User: One aspartate on a helix of this target, a nucleotidyltransferase domain-containing protein from Gammaproteobacteria, gathers several hydrogen bonds from a nanobody.

The target is: MKALAIFGSTARNEREFDSDIDMIGIYEGSIIKSVNHANVSLFLYPEKVLNEKMLSGDLFALHLVKESIPIFGEETLNKIYSRFKYKDSYREEMDTSLMLAFKILNLYEELTVFNEANKKLVWSLRTFIISVSAQDQTPVFSKKLIAGYLKLLSINSESILRLINMKSMKSKLPKCILNEFKSLFDELYVKFGSKHLLANESLINDIIDGIKGLDKVSDY

The starting nanobody, numbered sequentially, is: QVQLQESGGGLVQAGGSLRLSCAASGTILSIRAMGWYRQAPGKEREFVAAIFFGGSTKYADSVKGRFTISRDNAKNTVYLQMNSLKPEDTAVYYCAVLNGEVTDTSYNEYWGQGTQVTVSS

Folding the sequences together gives this model.
């Protein structure tokens, strides 16, 4: 392993009780790997793959540049991070997040297992606002900064923060919370709409299939 | 691929009511914003009403309080209830799938063929 860093809430000293410790490792391999043990999530990247993400302005790469703290191999990490370039547009990430949210909300009442749907609904909200902030080149990644980033008519920042915290909910969300998500995403759709949606349908379908797969485990 | 089909148009006296329907093929209607537009002879298409996924609605000022947009996801159908009709409501009414701003029709991804509404004085 060439380098290792922590990032996210642990790197910000904002880690809540029982939250995961997020780590990035640079290793001698050909594919991205994810290793989870207890409360640690380790993302293993080949240097070449992470360099490509830096050059393409990928949102995960941006998160590492802004919020990682090296454990070792800081020179290797700094070289990789220095390659980062913002995209010309984060429209694809914005549109993907909106369409994913609408698809999750559309199927929500038909589910019997809710934890993955709740996580991905919150992921879509966070990713949308992160994408807007990346487009502005004033990126935010903490839930408090995300919740306060946009000034919306339908919902205030305290309520957005409450919605972000729903990722931990393992059961069906209350109807009032679902209605807040719906109103929020309707306002975002109107405010940030475009002539042509550039959503990543492959990613959306993979996530939706994952949600449906967990729900269908008991069918056979 | 989405196909939209309007129905429910016709001739009605001023002060009367009509209910327009827009049936969509597939499941796209349940995850998209939908709207009604109208075009009188010699005029551009204008916005009438929109309903968003979360149930939020918008109306043109000229129809507020008289027209109601609704949707039935089980039937994959959007409705426009038109009450207190006026001769100036005479137009071809179009259903559309929306991507953004309701007043800029270049944002609309799919259109129906239209249904004629005629309001006699």
């Amino acid at each position: 392993m060439k380098a290792l860093a922590i990032f996210g809430s642990t790197a910000r000293n904002e880690r809540e009780f029982d939250s995961d410790i997020d780590m990035i490792g640079i290793y001698e391999g050909s594919i991205i790997k994810s290793v989870n043990h207890a409360n640690v999530s380790l993302f293993l990247y080949p240097e070449k793959v992470l360099n490509e993400k830096m050059l393409s302005g990928d949102l995960f790469a941006l998160h590492l540049v802004k919020e990682s703290i090296p454990i070792f191999g800081e020179e290797t990490l700094n070289k990789i991070y220095s390659r980062f370039k913002y995209k010309d547009s984060y429209r694809e990430e914005m549109d993907t997040s909106l369409m994913l949210a609408f698809k999750i909300l559309n199927l929500y009442e038909e589910l019997t297992v809710f934890n993955e749907a709740n996580k991905k609904l919150v992921w879509s909200l966070r990713t949308f606002i992160i994408s807007v902030s990346a487009q502005d080149q004033t990126p935010v990644f903490s839930k408090k900064l995300i919740a306060g980033y946009l000034k919306l008519l339908s919902i205030n920042s305290e309520s957005i923060l409450r919605l972000i915290n729903m990722k931990s909910m393992k059961s069906k969300l209350p109807k009032c919370i679902l209605n807040e998500f719906k109103s929020l995403f309707d306002e975002l759709y109107v405010k940030f709409g475009s002539k042509h949606l550039l959503a990543n349908e492959s990613l959306i379908n993979d996530i939706i299939d994952g949600i449906k797969g967990l729900d269908k485990v008991s069918d056979y | 691929q989405v196909q939209l089909q309007e129905s429910g148009g016709g001739l009605v006296q001023a002060g009367g009511s009509l209910r327009l329907s827009c049936a969509a093929s597939g499941t796209i209607l349940s995850i998209r914003a939908m709207g009604w537009y109208r075009q009188a002879p010699g005029k551009e298409r204008e916005f009438v009403a929109a309903i968003f996924f979360g149930g939020s609605t918008k109306y043109a000022d000229s129809v507020k309080g008289r027209f109601t947009i609704s949707r039935d996801n089980a039937k994959n159908t959007v409705y426009l209830q038109m009450n207190s009709l006026k001769p100036e409501d005479t137009a071809v009414y179009y259903c559309a799938v929306l991507n953004g701003e309701v007043t800029d029709t270049s944002y609309n991804e799919y259109w129906g063929q239209g249904t004629q509404v005629t309001v006699s004085s």

How should I read its mutants?

Model: Every structure and binding effect here is a model's prediction, presumably a reasonable guess, but never a measurement. That aspartate is the target's Asp186, which faces the binder's CDR2. Each mutant is compared with the parent, the best design so far.

User: What do R32F, F52Y and S56G do together?

Model: The binder's Arg32, in CDR1, grazes target Tyr189 and Leu197. In CDR2, Phe52 rests against target Asp186, Tyr189 and Val190, and Ser56 hydrogen-bonds to Asp186. The predicted effect is strongly negative, with no reliable pose. Losing the serine hydroxyl may matter, but no edit is isolated.

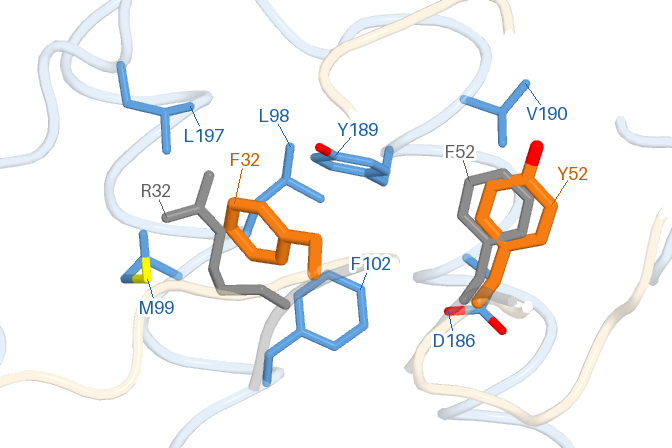
F52Y and R32F near target Asp186, Tyr189 and Leu197, with old side chains gray, new ones orange and target residues blue. Only one of the repeated predictions is pictured each time, with dashes for its possible hydrogen bonds; the text goes by what most predictions agree on, which may be fewer bonds.

User: What about F53L?

Model: The binder's Phe53, in CDR2, lies against target Phe102, Leu105 and Asn106, its backbone bonded to Asp186. This mutant is predicted to bind much more tightly and becomes the parent. Leucine keeps the bond and touches Phe102 and Tyr189. Binder Ala33 and Asn73 gain hydrogen bonds to target Tyr189 and Asn106, respectively. The smaller side chain probably seats better between the two aromatic rings.

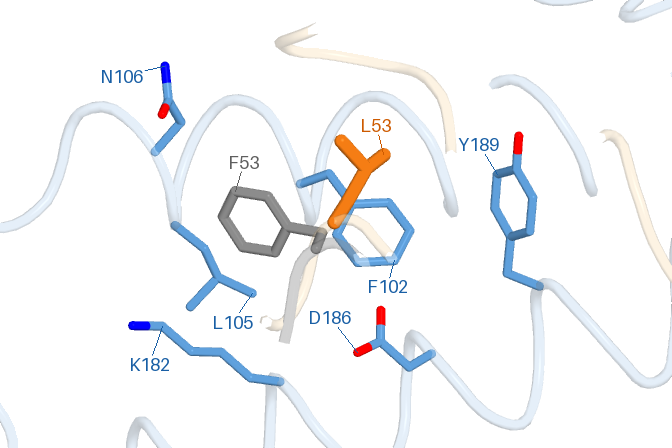
F53L with target Phe102, Leu105, Asn106 and Tyr189.

User: And L98V?

Model: The binder's Leu98, in CDR3, hydrogen-bonds through its backbone to target Tyr189. The result is a predicted gain, and the edit is kept. Valine makes the same bond, while binder Asn73 loses its own, so the contacts don't explain the gain.

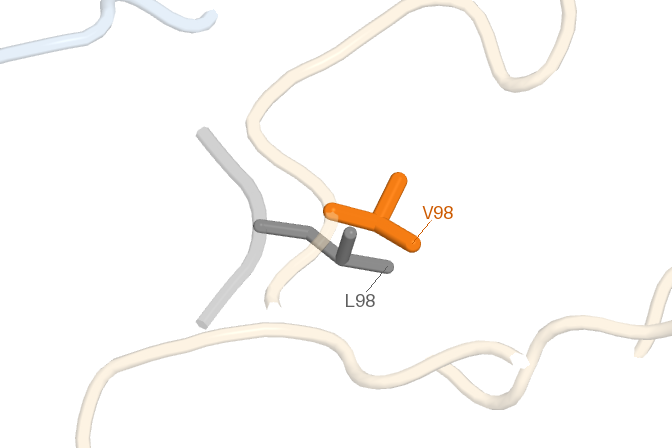
L98V, with no target residue close enough to be drawn.

User: How does G54R fare?

Model: The binder's Gly54, in CDR2, makes a backbone hydrogen bond to target Asp186. The predicted loss is large, and no convincing pose emerges. Although arginine complements the aspartate's charge, this close approach may leave it no room.

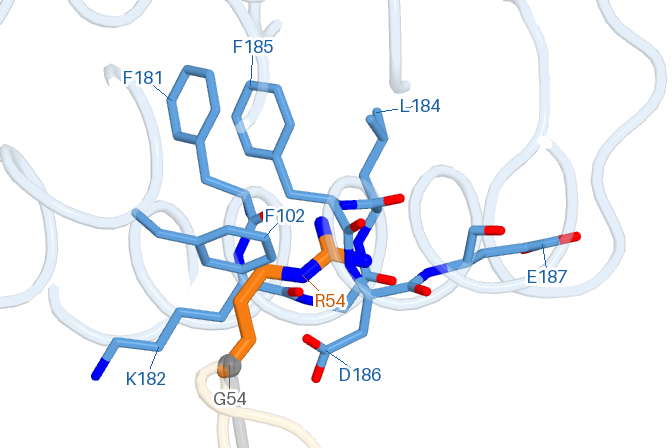
G54R laid onto the parent's pose, near target Phe102, Lys182 and Asp186.

User: What if L53F, S56N and N99P are combined?

Model: Binder Leu53 touches target Phe102 and Tyr189, Ser56 bonds to Asp186 through side chain and backbone, and Asn99, in CDR3, pairs backbones with target Ser194. The mutant is predicted to bind far more weakly and cannot be placed reliably. It undoes a favorable edit, and proline lacks a backbone NH, but the causes can't be separated.

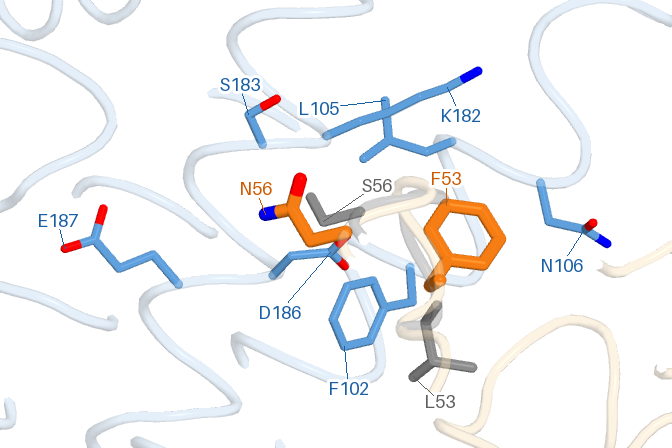
L53F and S56N near target Phe102, Ser183 and Asp186.

User: What does G54F do?

Model: Binder Gly54 offers target Asp186 only its backbone. With phenylalanine, the predicted effect is sharply negative. The bond survives, and the ring reaches target Leu98, Ala101, Phe102, Leu105, Lys182 and Phe185. These added contacts may come at the cost of a loop shape that glycine allows.

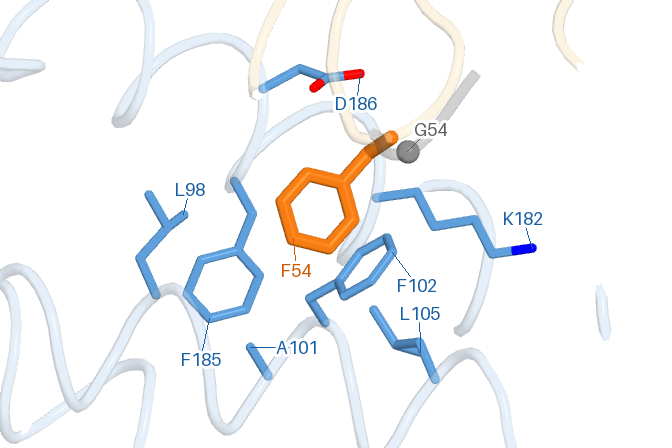
G54F among target Phe102, Leu105, Lys182 and Phe185.

User: And G54E?

Model: This replaces the same glycine, bonded to target Asp186, and brings a large predicted loss. The pose is uncertain. Charge repulsion could contribute, but since arginine also fares badly, crowding or backbone strain seems likelier.

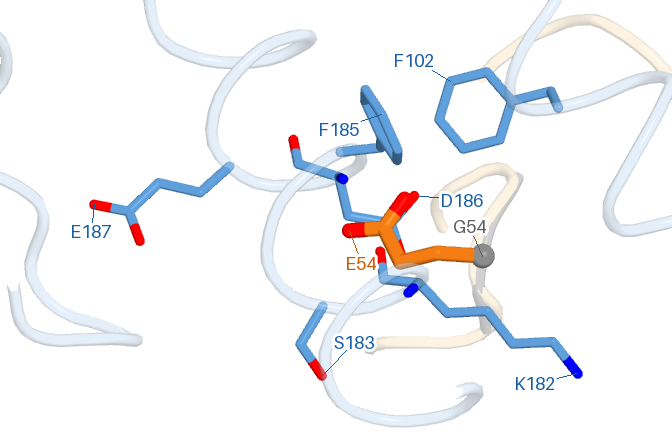
G54E laid onto the parent's pose, near target Lys182, Asp186 and Glu187.

User: How about F52Y, S56T and Y107D?

Model: Binder Phe52 covers target Asp186, Tyr189 and Val190, Ser56 bonds to Asp186, and Tyr107, in CDR3, brushes target Lys195. The predicted effect is positive, and all three edits enter the parent. Each keeps its contacts, though binder Asn99 loses its bond to target Ser194. The ring and hydroxyl are preserved, and aspartate may suit the nearby lysine, but no single edit can be credited.

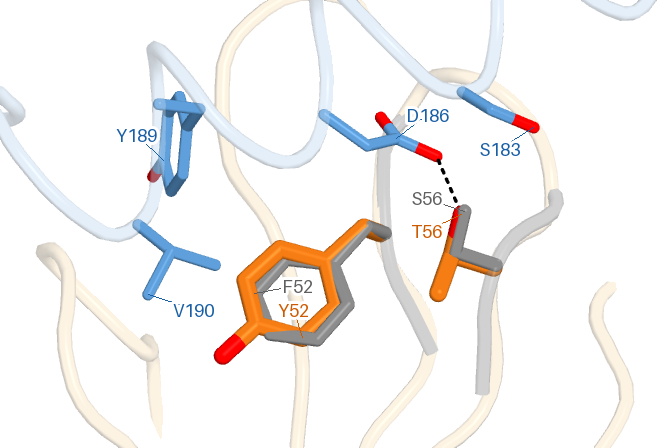
F52Y and S56T with target Ser183, Asp186, Tyr189 and Val190.

User: What happens with L53I, G55Q and T56N?

Model: All three binder residues, in CDR2, make backbone bonds to target Asp186. Thr56 adds a side-chain bond, and Leu53 touches target Phe102 and Tyr189. Binding is predicted to be much weaker. Ile53 keeps the leucine's contacts and Asn56 bonds to target Ser183 and Asp186, but positions 55 and 56 lose their backbone bonds, which plausibly loosens the grip.

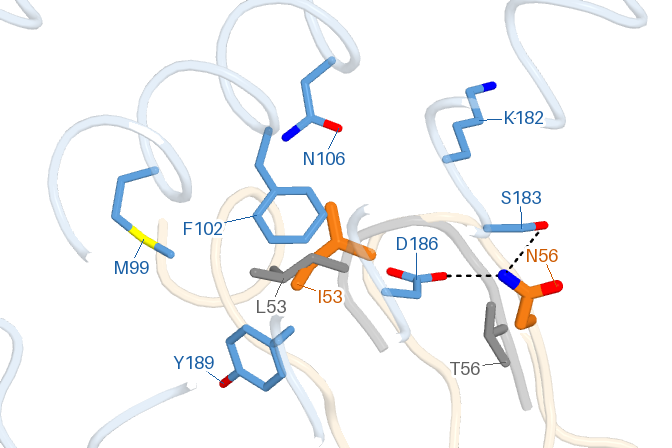
L53I and T56N near target Phe102, Ser183 and Asp186.

User: What about A33N?

Model: The binder's Ala33, in CDR1, nestles against target Tyr189 and bonds to it through its backbone. A large predicted loss follows. Asparagine still touches the tyrosine, but the bond goes, as do binder Tyr52's packing there and Arg32's hold on target Ser194 and Leu197. The extra bulk probably disturbs a snug fit.

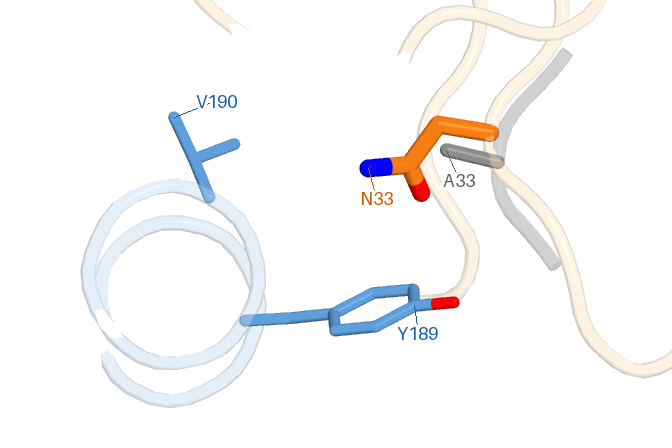
A33N beside target Tyr189 and Val190.

User: And L53W with N99L and G100V?

Model: Binder Leu53 contacts target Phe102 and Tyr189. In CDR3, Asn99 rests on target Ser194 and Lys195, while Gly100 skims Tyr189 and Val190. The predicted effect is heavily negative, leaving no dependable pose. Tryptophan may be too large, though either CDR3 edit could be responsible.

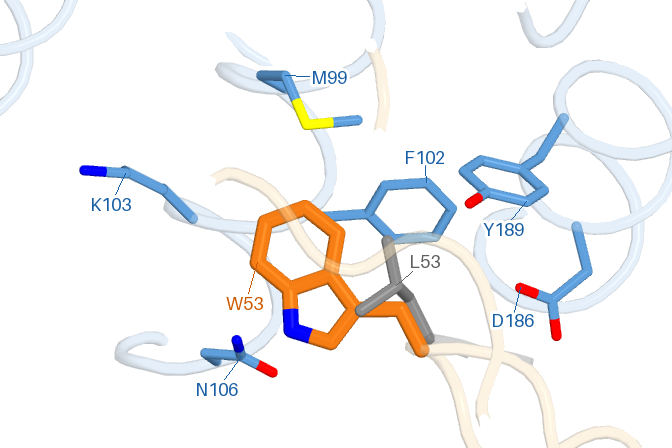
L53W laid onto the parent's pose, near target Met99, Phe102 and Tyr189.

User: What does A33P do?

Model: Binder Ala33 both touches and bonds to target Tyr189. The proline mutant is predicted to bind much more weakly. Contact remains, but binder positions 33 and 98 both lose their backbone bonds to Tyr189. Like asparagine, proline seems to spoil the close approach, and it also removes the backbone NH.

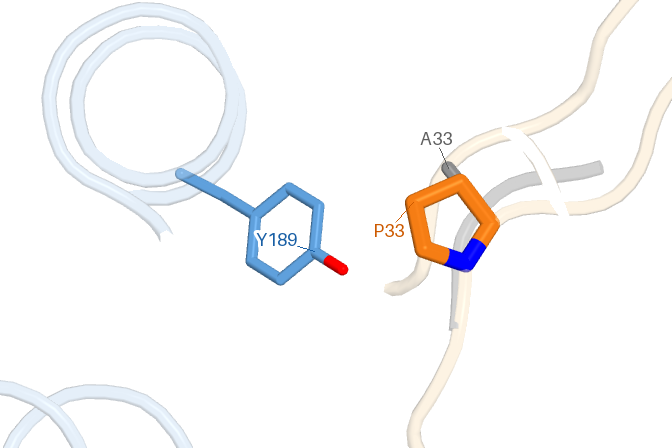
A33P beside target Tyr189.

User: How does Y52N fare?

Model: Binder Tyr52 spans target Asp186, Tyr189 and Val190. The edit gives a large predicted loss and no trustworthy pose. A short polar side chain probably cannot cover this stretch of helix as an aromatic ring does.

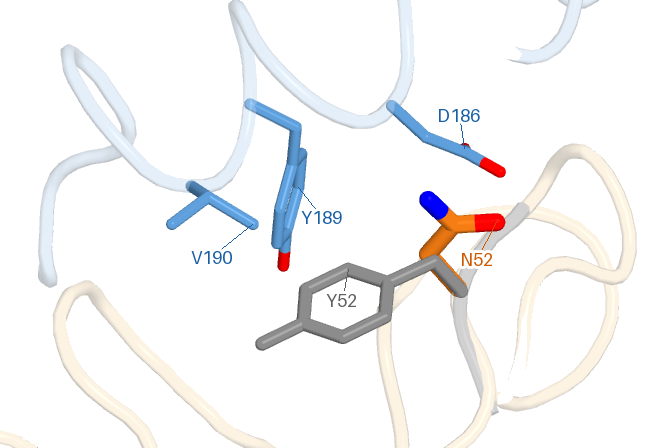
Y52N laid onto the parent's pose, near target Asp186, Tyr189 and Val190.

User: What about G54L?

Model: Binder Gly54 still has its backbone bond to target Asp186. Here the predicted effect is strongly negative. Leucine keeps the bond and reaches target Phe102, Leu105, Lys182 and Phe185, but the pose shifts and CDR1 loses contacts with target Met99, Tyr189 and Leu197. Fitting a side chain here apparently displaces the binder.

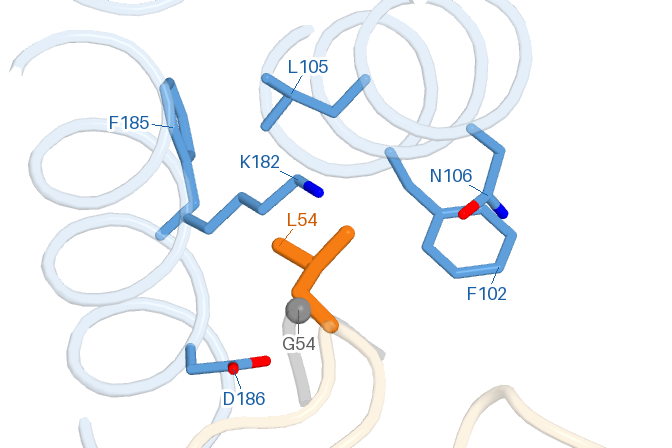
G54L among target Phe102, Leu105, Lys182 and Phe185.

User: And E101D?

Model: The binder's Glu101, in CDR3, leans on target Val190. Predicted binding is essentially unchanged, so the parent stays. Aspartate pairs backbones with Val190, binder Asn99 regains its bond to target Ser194, and binder Asp107 meets target Lys195. These gains may merely offset the lost packing.

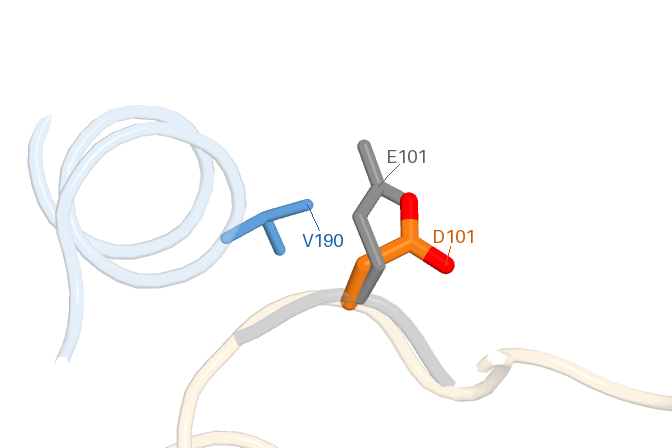
E101D beside target Val190.

User: What does G54S do?

Model: It adds a small side chain where binder Gly54 bonds to target Asp186. The mutant is predicted to bind far more weakly, with no settled pose. Since even serine is disfavored, the loop likely needs glycine's backbone freedom or its lack of bulk.

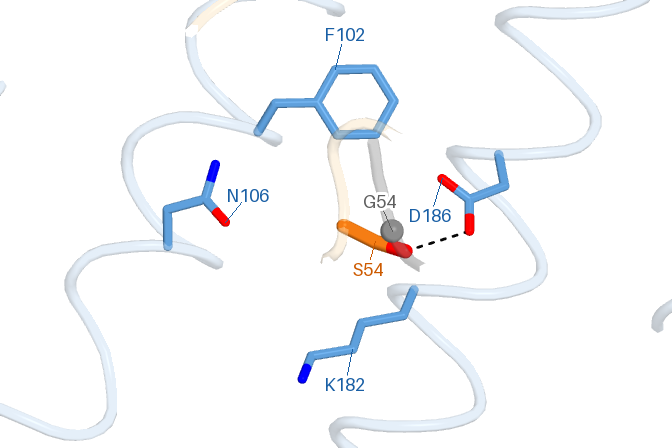
G54S near target Phe102, Lys182 and Asp186.

User: Which design is best overall?

Model: The one carrying F52Y, F53L, S56T, L98V and Y107D. It is predicted to bind much more tightly than the start, with a confidently modelled interface.

Its sequence is: QVQLQESGGGLVQAGGSLRLSCAASGTILSIRAMGWYRQAPGKEREFVAAIYLGGTTKYADSVKGRFTISRDNAKNTVYLQMNSLKPEDTAVYYCAVVNGEVTDTSDNEYWGQGTQVTVSS

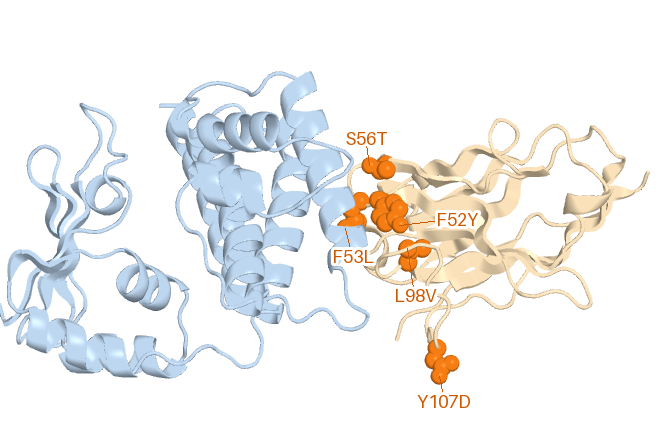
The final complex, with the target pale blue, the binder pale orange and side chains that differ from the start as orange spheres.

User: So what does this target want from a binder?

Model: The predictions favor a CDR2 whose backbone, at positions 53 to 56, cradles target Asp186. That goes with glycine at 54 and, less certainly, glycine at 55 and a small hydroxyl side chain at 56. They favor an aromatic ring at binder 52 over target Tyr189 and Val190, and leucine at 53 against target Phe102 and Tyr189. Alanine at binder 33 and valine at 98 hold Tyr189 through backbone bonds, while binder Arg32 and Asn99 meet the target loop at Ser194 and Lys195. Either acidic residue serves at binder 101.

The predictions argue against bulkier residues at 33, a short polar residue at 52, a large ring at 53, and every side chain tried at 54, even those that add contacts.